Designing a nanobody against a DUF3562 protein from Cupriavidus

The target is a DUF3562 domain-containing protein from the bacterium Cupriavidus, and the sequence used here may be just one domain of it. The binding site is mostly helical, with charged side chains surrounding aromatic and aliphatic ones. Every structure and binding effect described here comes from computation, and none has been measured.

Target sequence: MKHDSDEGRELEIRNVLINKWDPIGIKDVPEARDEYDSYIPAILELIERGADLDVLSSYLVWVEAERIGLPVRLAIAKEVANELLTHNRSH

Starting nanobody: QVQLQESGGGLVQAGGSLRLSCTVSGRDLDAVAMGWFRQAAGKGREFVAAMELFNDTTYHTDSVKGRFTISKDSAKNTMYLQMNSLKPEDTAVYYCAHGSRLLNLNRPETYNNWGQGTQVTVSS

Backbone model:
């Protein structure tokens, strides 16, 4: 059985990615709630190894440019990364 | 589907240099790391070098530090392994690998996709 906190962290990350990051604009499409799920494992691993704001935002902009093929939105990526770190930071 | 193809292997004298290439075809939206492993006759796959794709972070096993450099060209979807000051003990089949994990990049189990391998032979 997975830890309840792990599922809660994954759900919290999914919600931030959908509602705050959302580079392709699918937040109002209920059928697409899992669109960003493939990025969650890397985000969790970065948080686990103590990545700071610059490192985590670099991952988000890299996904925008290299995986999705969209213009980089650094200011939004930093806001999203800060929210992810604030809610999911370990000691 | 994702395919990896190594090239650049061959026969070289000790002290020489080779550059291996690993070209990725297709799309792997999950991949965040790439690595080089090698397998000498009768042995298991040994970690050589790895890199994280979203930044400049690279890793090398101790025996190749200062001699081998991993790099990439994102526009060509190609990863490289520059091998300098080659030694007979570097003789092996070299494999590139592609993975969705950022932890334990020195373990073969971390990687999801593998190339077919290219032979490097270093003569004394």
């Amino acid at each position: 059985m997975k830890h309840d906190s792990d599922e809660g962290r994954e759900l919290e990350i999914r919600n931030v990615l959908i509602n705050k990051w959302d580079p392709i604009g699918i937040k109002d499409v209920p059928e697409a709630r899992d669109e960003y799920d493939s990025y969650i494992p890397a985000i969790l691993e970065l948080i686990e190894r103590g990545a700071d704001l610059d490192v985590l935002s670099s991952y988000l902009v890299w996904v925008e440019a290299e995986r999705i093929g969209l213009p980089v939105r650094l200011a939004i990526a930093k806001e999203v990364a800060n929210e992810l770190l604030t809610h999911n930071r370990s000691h | 589907q994702v395919q990896l193809q190594e090239s650049g292997g061959g026969l070289v004298q000790a002290g020489g240099s080779l550059r291996l290439s690993c070209t990725v075809s297709g799309r792997d939206l999950d991949a965040v790391a790439m690595g080089w492993f090698r397998q000498a006759a009768g042995k298991g796959r040994e970690f050589v070098a790895a890199m994280e794709l979203f930044n400049d972070t690279t890793y090398h096993t101790d025996s190749v530090k200062g001699r081998f450099t991993i790099s990439k060209d994102s526009a060509k979807n190609t990863m490289y392994l520059q091998m300098n000051s080659l030694k007979p003990e570097d003789t092996a089949v070299y494999y590139c690998a592609h993975g969705s994990r950022l932890l334990n990049l020195n373990r073969p189990e971390t990687y999801n996709n593998w190339g077919q391998g290219t032979q490097v032979t270093v003569s004394s």

Numbering is sequential along each chain, rather than by an antibody scheme. The nanobody starts with CDR1 near the target's Arg67 and Trp62, CDR2 on its Leu46, Tyr59, Trp62 and Arg49, and CDR3 around its Glu45. Replacements are always in the binder, and the residues they touch are the target's. Each variant is built on and compared with the running best, initially the starting design, and its replacements carry forward only if it takes that place.

What happens with Leu53→Gly and Phe54→Leu in CDR2, plus Arg101→Tyr in CDR3? Leu53 packs on and hydrogen-bonds to the target's Trp62, Phe54 covers Leu46, Val55, Ser58, Tyr59 and Trp62, and Arg101 forms a salt bridge with Glu45.

Result: A large predicted loss, with no reliable pose. Less hydrophobic bulk and a missing positive charge could both contribute.

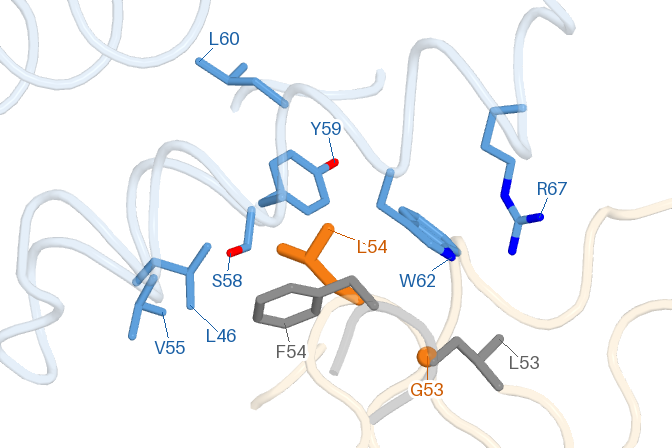
Phe54→Leu and Leu53→Gly laid onto the earlier pose near the target's Tyr59 and Trp62, with old side chains gray, new ones orange and target residues blue. Dashes in these pictures mark polar contacts in a single prediction; the description keeps to bonds found in a majority of the models.

What does Glu52→Ile do alone? This CDR2 glutamate forms a salt bridge with the target's Arg49.

Result: It is predicted to diminish binding. Ile52 finds no lasting contact, and packing on the target's Glu45 passes from the binder's Leu103 to Leu102. The lost charge pairing is the likely cost.

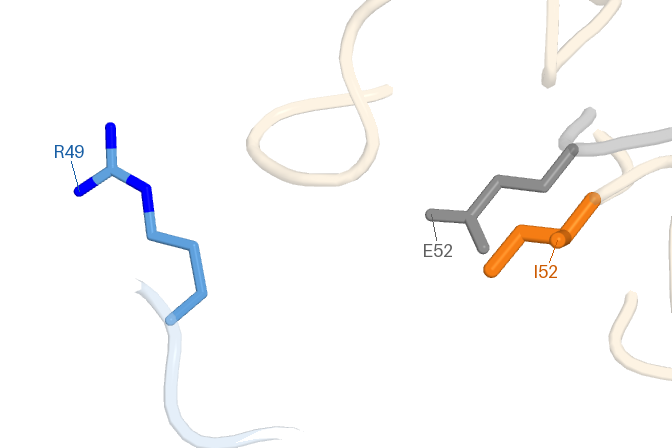
Glu52→Ile beside the target's Arg49.

How does Leu103→Lys fare? The CDR3 leucine rests against the target's Glu45.

Result: A predicted loss. Lys103 still packs on Glu45 and adds a salt bridge to Glu48, so the contacts do not explain the decline.

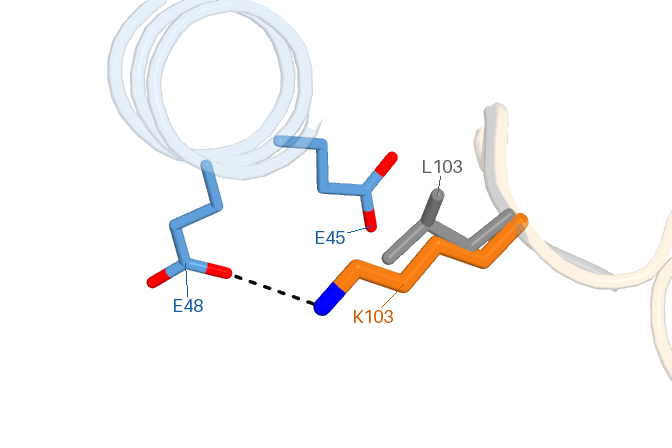
Leu103→Lys with the target's Glu45 and Glu48.

What about combining Leu29→Pro, Glu52→Ile and Leu103→Arg? Leu29 in CDR1 packs on the target's Arg67, Glu52 pairs with Arg49, and Leu103 lies on Glu45.

Result: The combination is predicted to diminish binding sharply, and its placement is uncertain. Ile52 was already unfavorable alone, and proline may further constrain CDR1.

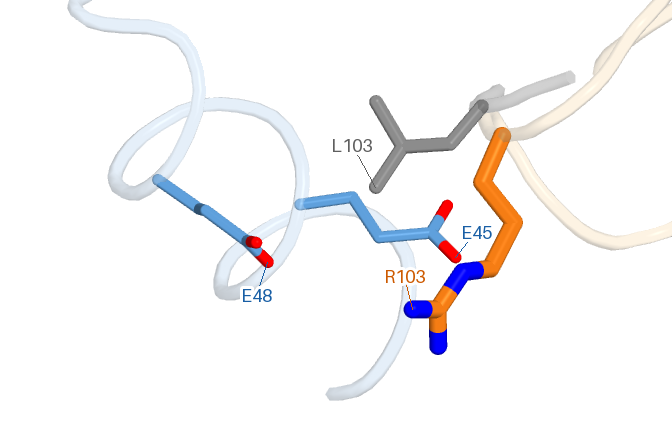
Leu103→Arg laid onto the earlier pose, near the target's Glu45 and Glu48.

What follows from Leu29→Arg, Val32→Asn and Phe54→Met? Leu29 touches the target's Arg67, Val32 in CDR1 touches Trp62, and Phe54 spans the patch from Leu46 to Trp62.

Result: A predicted gain, and this variant becomes the running best. Arg29 forms a salt bridge with the target's Glu35, hydrogen-bonds through its backbone to Tyr39, and packs on Arg67 and Ile68. Asn32 packs on and hydrogen-bonds to the target's Tyr59, while Met54 retains Tyr59 and Trp62. The binder's Asp30 now reaches Ser38 and Tyr39, although its Ala31 and Leu53 lose backbone hydrogen bonds. The wider polar grip of CDR1 may explain the gain, but no single replacement can be credited.

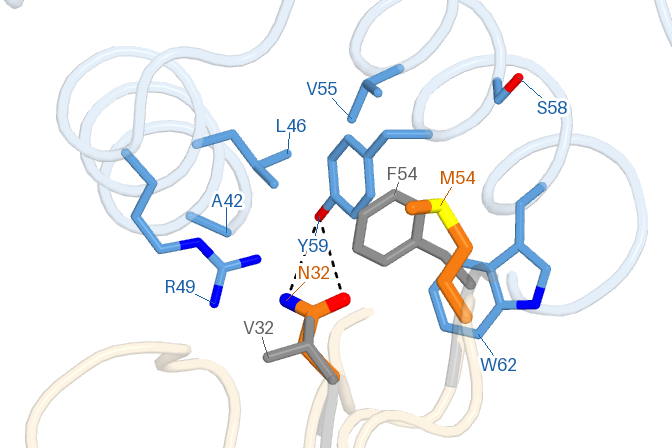
Phe54→Met and Val32→Asn near the target's Leu46, Tyr59 and Trp62.

How do Glu52→Leu, Leu102→Lys and Leu103→Ile act together? Glu52 pairs with the target's Arg49, and Leu103 touches Glu45. Leu102 in CDR3 sits on Ala42 and Leu46, its backbone bonded to Glu45.

Result: The predicted loss is large, and no dependable pose emerges. Removing a salt bridge while putting charge on a nonpolar patch is a plausible cause.

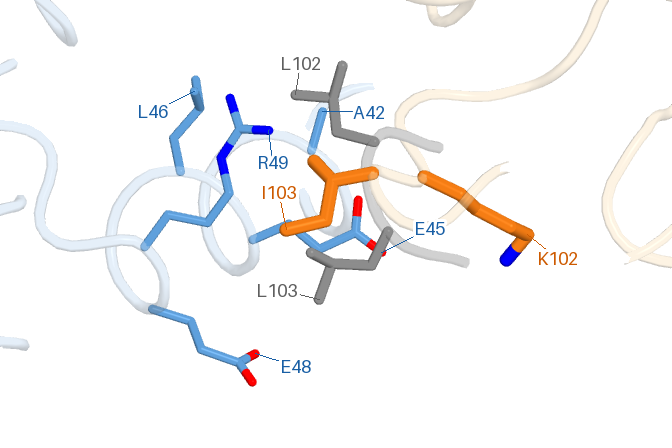
Leu103→Ile and Leu102→Lys laid onto the earlier pose, by the target's Ala42, Glu45 and Leu46.

What if CDR1 takes Asp28→Ser, Arg29→Pro and Asp30→Asn? The backbone of Asp28 bonds to the target's Arg67, Arg29 engages Glu35, Tyr39, Arg67 and Ile68, and Asp30 contacts Ser38 and Tyr39.

Result: These are predicted to diminish binding greatly, leaving the pose unresolved. Proline has neither arginine's charge nor a backbone NH to donate, which may matter, though its neighbors change too.

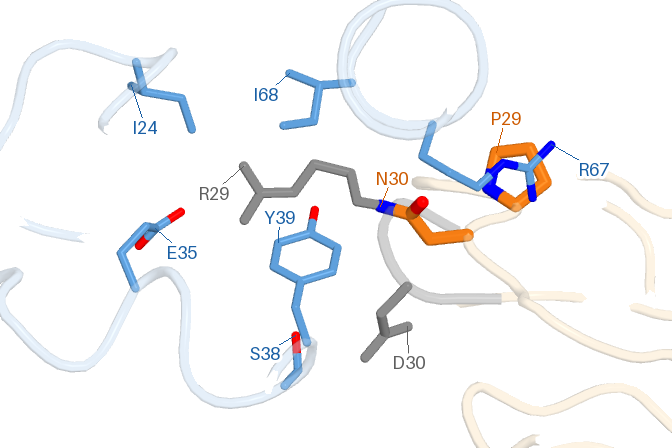
Asp30→Asn and Arg29→Pro laid onto the earlier pose, near the target's Glu35, Ser38 and Tyr39.

What is the effect of Met34→Thr? This CDR1 methionine has no sustained contact with the target.

Result: It is predicted to boost binding and joins the running best. Thr34 also stays off the target, but the binder's Leu102 gains a backbone hydrogen bond to Arg49. The effect is presumably indirect, perhaps through how the loops settle.

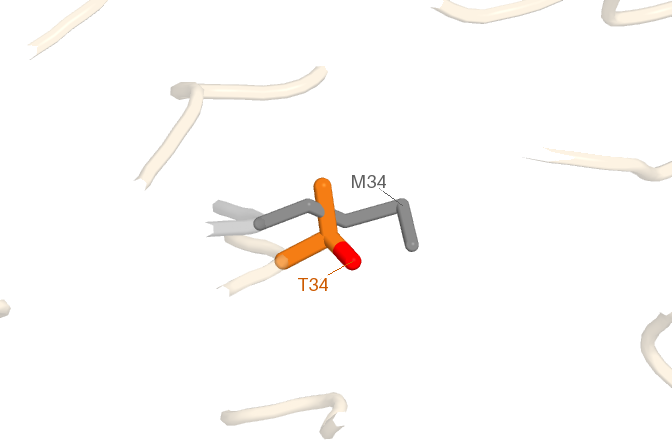
Met34→Thr, with no target residue close enough to be drawn.

How does Leu103→Lys behave in this background? Leu103 still packs on the target's Glu45.

Result: A large predicted loss, this time without a trustworthy pose. Lysine alone has now been unfavorable in two backgrounds, for no reason evident from the contacts.

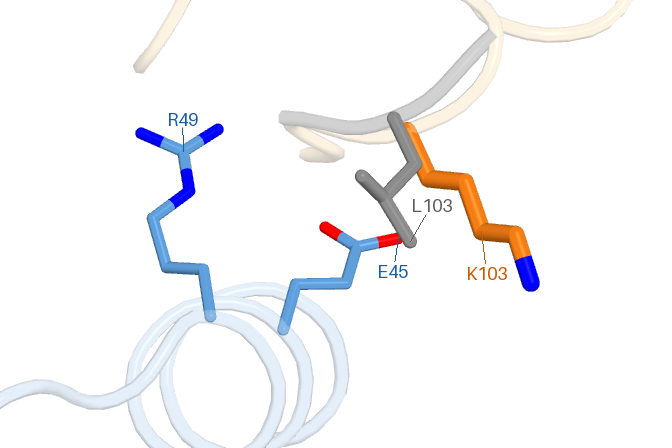
Leu103→Lys laid onto the earlier pose, beside the target's Glu45 and Arg49.

What comes of Leu102→Gly? The leucine packs on the target's Ala42, Glu45 and Leu46, and its backbone bonds to Glu45 and Arg49.

Result: This single replacement is predicted to diminish binding severely, and the binder cannot be placed with confidence. Glycine probably leaves the nonpolar patch uncovered and loosens the backbone that makes those bonds.

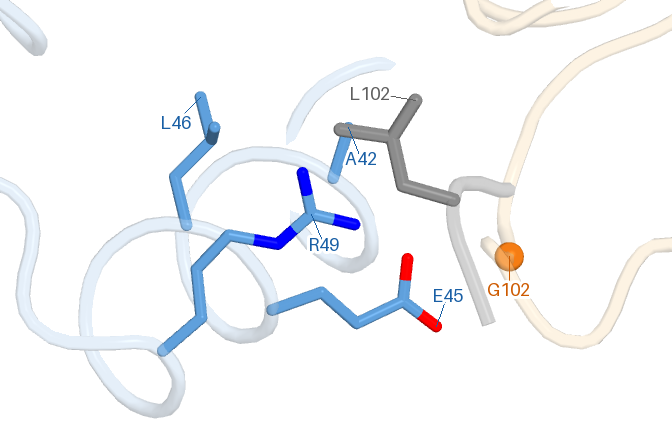
Leu102→Gly laid onto the earlier pose, against the target's Ala42, Glu45, Leu46 and Arg49.

What happens when Leu103→Lys comes with Asn104→Gly and Asn106→Asp? Leu103 touches the target's Glu45, while neither CDR3 asparagine holds a contact.

Result: A predicted gain, and all three enter the running best. Lys103 packs on the target's Glu45 and forms a salt bridge with Glu48, while Gly104 and Asp106 stay off the target. The binder's Arg27 adds packing on Ile68, and its Arg101 loses packing on Glu45. Since lysine alone was unfavorable in the same background, one or both companions make the difference, perhaps by letting the loop bend or by balancing its charge.

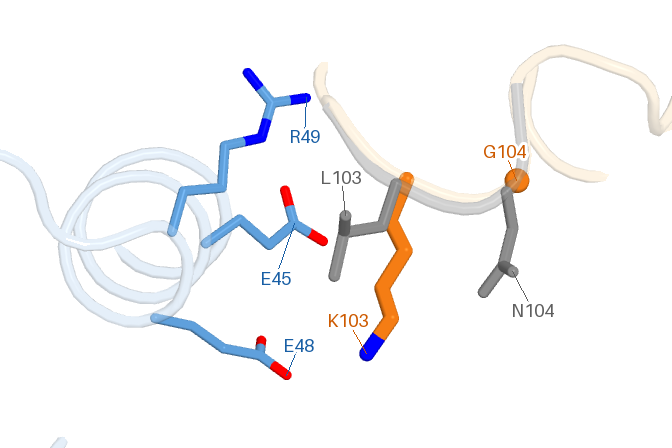
Leu103→Lys and Asn104→Gly near the target's Glu45, Glu48 and Arg49.

What about Arg29→Pro with the reversions Asn32→Val and Met54→Phe? Arg29 contacts the target's Glu35, Tyr39 and Ile68, Asn32 bonds to its Tyr59, and Met54 packs on Tyr59 and Trp62.

Result: The set is predicted to diminish binding. Pro29 only grazes Tyr39 and Arg67, Val32 returns to Trp62, and Phe54 regains its broad patch. The binder's Arg27, Asp30 and Arg101 lose packing on Ile68, Ser38 and Pro41, respectively. Wider coverage at position 54 apparently cannot offset the missing CDR1 contacts.

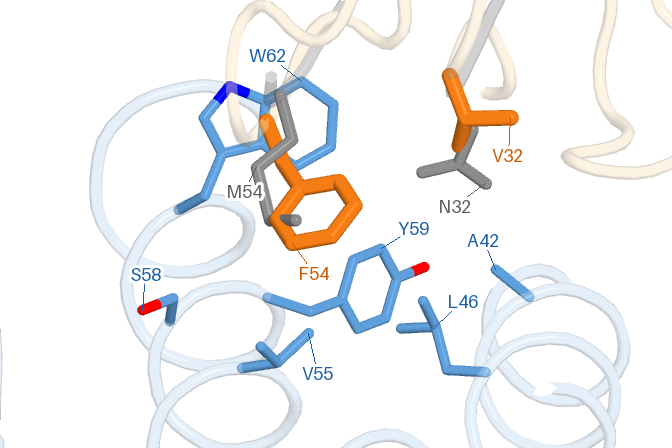
Met54→Phe and Asn32→Val near the target's Leu46, Tyr59 and Trp62.

How do Arg27→Leu, Asp28→Ser and Ala31→Tyr affect CDR1? Arg27 lies along the target's Arg67, Ile68 and Gly69. Asp28 just brushes Arg67, and Ala31 brushes Trp62 and Arg67.

Result: A large predicted loss. Tyr31 packs on Arg67 and bonds to it through the backbone, but Leu27 and Ser28 hold no contact. The binder's Arg29 also loses its Glu35 salt bridge, and Leu102 its packing on Glu45. The tyrosine's new contacts seem poor compensation for these.

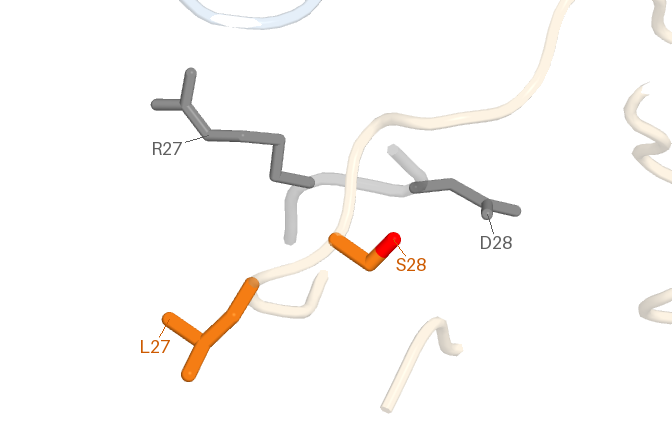
Arg27→Leu and Asp28→Ser, with the old binder laid onto the new pose and no target residue close enough to be drawn.

What does Met54→Lys do? The methionine rests on the target's Tyr59 and Trp62.

Result: It is predicted to diminish binding strongly, with no credible pose. Methionine and phenylalanine both settle here, so burying a charge in this hydrophobic patch is the likely problem.

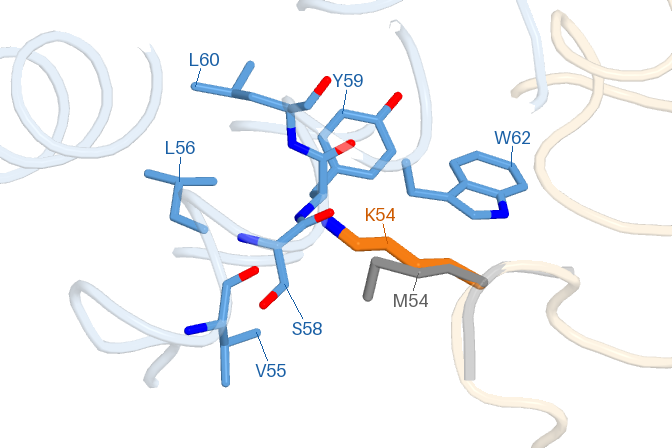
Met54→Lys laid onto the earlier pose, by the target's Val55, Tyr59 and Trp62.

What is the outcome of Leu53→Phe, Tyr59→Phe and Leu102→Arg? Leu53 packs on the target's Trp62, the binder's own Tyr59 in CDR2 skims Arg49, and Leu102 contacts Ala42, Glu45, Leu46 and Arg49.

Result: The predicted loss is large and the pose doubtful. Arginine may suit Leu102's nonpolar seat poorly, but either phenylalanine could share the blame.

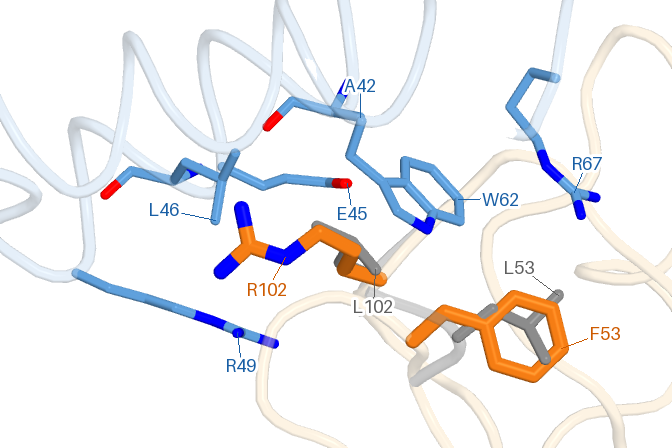
Leu102→Arg and Leu53→Phe laid onto the earlier pose, near the target's Ala42, Leu46, Arg49 and Trp62.

How does Asn32→Leu fare? The asparagine packs on and hydrogen-bonds to the target's Tyr59.

Result: A large predicted loss, with no convincing placement. Leucine cannot make that side-chain hydrogen bond. The smaller valine cannot either, yet allowed a pose, so leucine's shape may also count.

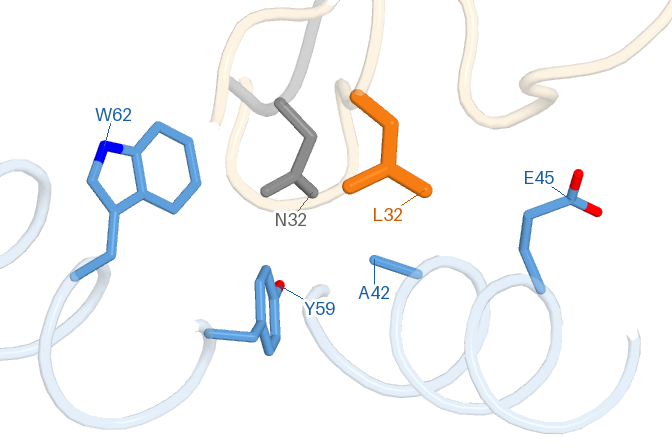
Asn32→Leu near the target's Tyr59 and Trp62.

What follows from Glu52→Ile, Met54→Phe and Lys103→Leu? Glu52 pairs with the target's Arg49, Met54 lies on Tyr59 and Trp62, and Lys103 packs on Glu45 and pairs with Glu48.

Result: Together they are predicted to diminish binding markedly. Ile52 hardly reaches Arg49, Phe54 covers its broad patch, and Leu103 packs on Glu45 and Arg49. The binder's Tyr59 gains a hydrogen bond to Arg49, and Arg101 packs on Glu45. Its Arg29 trades Glu35 and Tyr39 for the backbone of Arg67, and Arg27 leaves Ile68. The added contacts probably cannot replace the lost salt bridges.

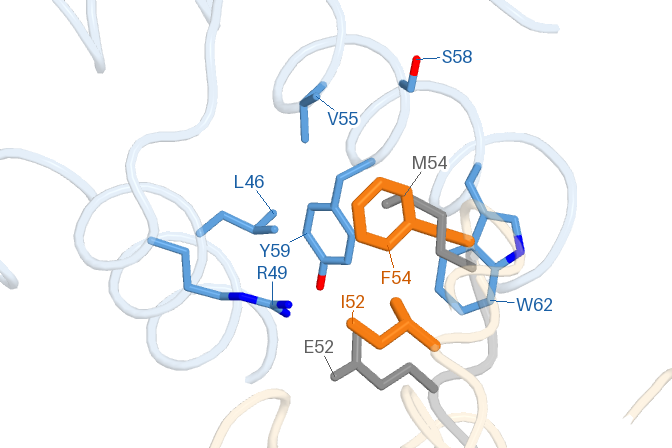
Met54→Phe and Glu52→Ile with the target's Leu46, Arg49, Tyr59 and Trp62.

What happens with Arg29→Pro, Glu52→Ile and Leu102→Phe? Arg29 engages the target's Glu35, Tyr39 and Ile68, Glu52 pairs with Arg49, and Leu102 contacts Ala42, Glu45, Leu46 and Arg49.

Result: A large predicted loss, in a different pose. Pro29 is off the target and Ile52 packs on Val55. Phe102 lies on Leu46, Arg49, Gly50, Ala51 and Val55, with a backbone-to-backbone bond to Arg49. Losing charged anchors while enlarging position 102 may push the binder into this less favorable arrangement.

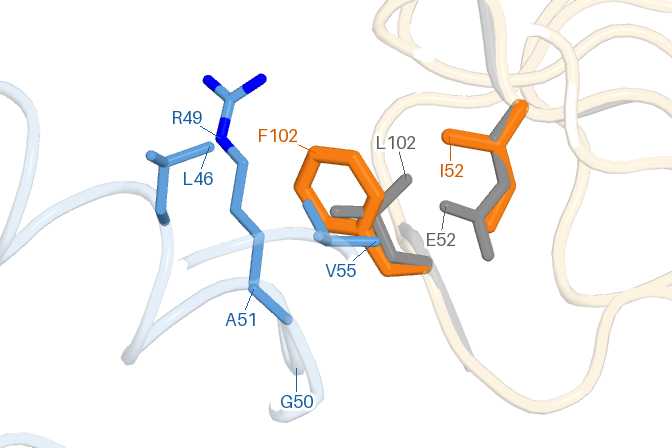
Leu102→Phe and Glu52→Ile near the target's Leu46, Arg49 and Val55, with the old binder laid onto the new pose.

The best design overall carries Leu29→Arg, Val32→Asn, Met34→Thr, Phe54→Met, Leu103→Lys, Asn104→Gly and Asn106→Asp. It shows a large predicted gain over the start, with a confidently modelled interface.

Final nanobody: QVQLQESGGGLVQAGGSLRLSCTVSGRDRDANATGWFRQAAGKGREFVAAMELMNDTTYHTDSVKGRFTISKDSAKNTMYLQMNSLKPEDTAVYYCAHGSRLKGLDRPETYNNWGQGTQVTVSS

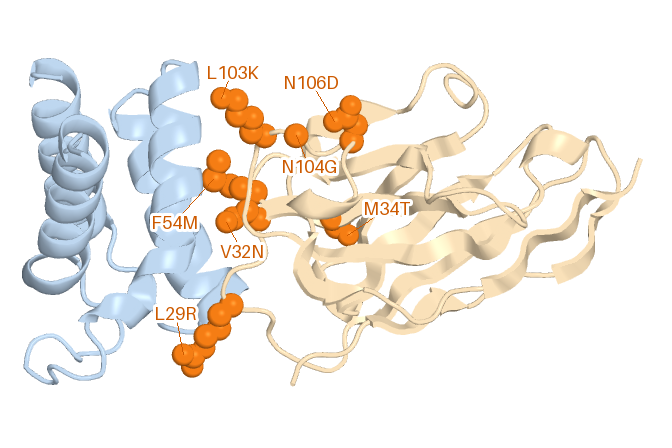
The whole final complex, with the target pale blue, the binder pale orange and side chains that differ from the start as orange spheres.

The predictions favor a hydrophobic core ringed by matched charges. In the core, the binder's Leu102 covers the target's Ala42 and Leu46, while Leu53 rests on Trp62 and Met54 on Tyr59 and Trp62. Around it, the binder's Arg29 pairs with the target's Glu35, Glu52 with Arg49, Arg101 with Glu45, and Lys103 with Glu48. The binder's Asn32 supplies a small polar partner for the target's Tyr59, Asp30 rests on Ser38, and Arg27 lies along Arg67 to Gly69. Away from the target, Thr34 is favored, and Lys103 is favored only in the company of Gly104 and Asp106.

The predictions disfavor glycine at binder position 102, lysine at 54, leucine at 32, and trading the acid at 52 for an aliphatic side chain. Proline at 29 and positive charge at 102 also appear only in predicted losses, though always alongside other replacements.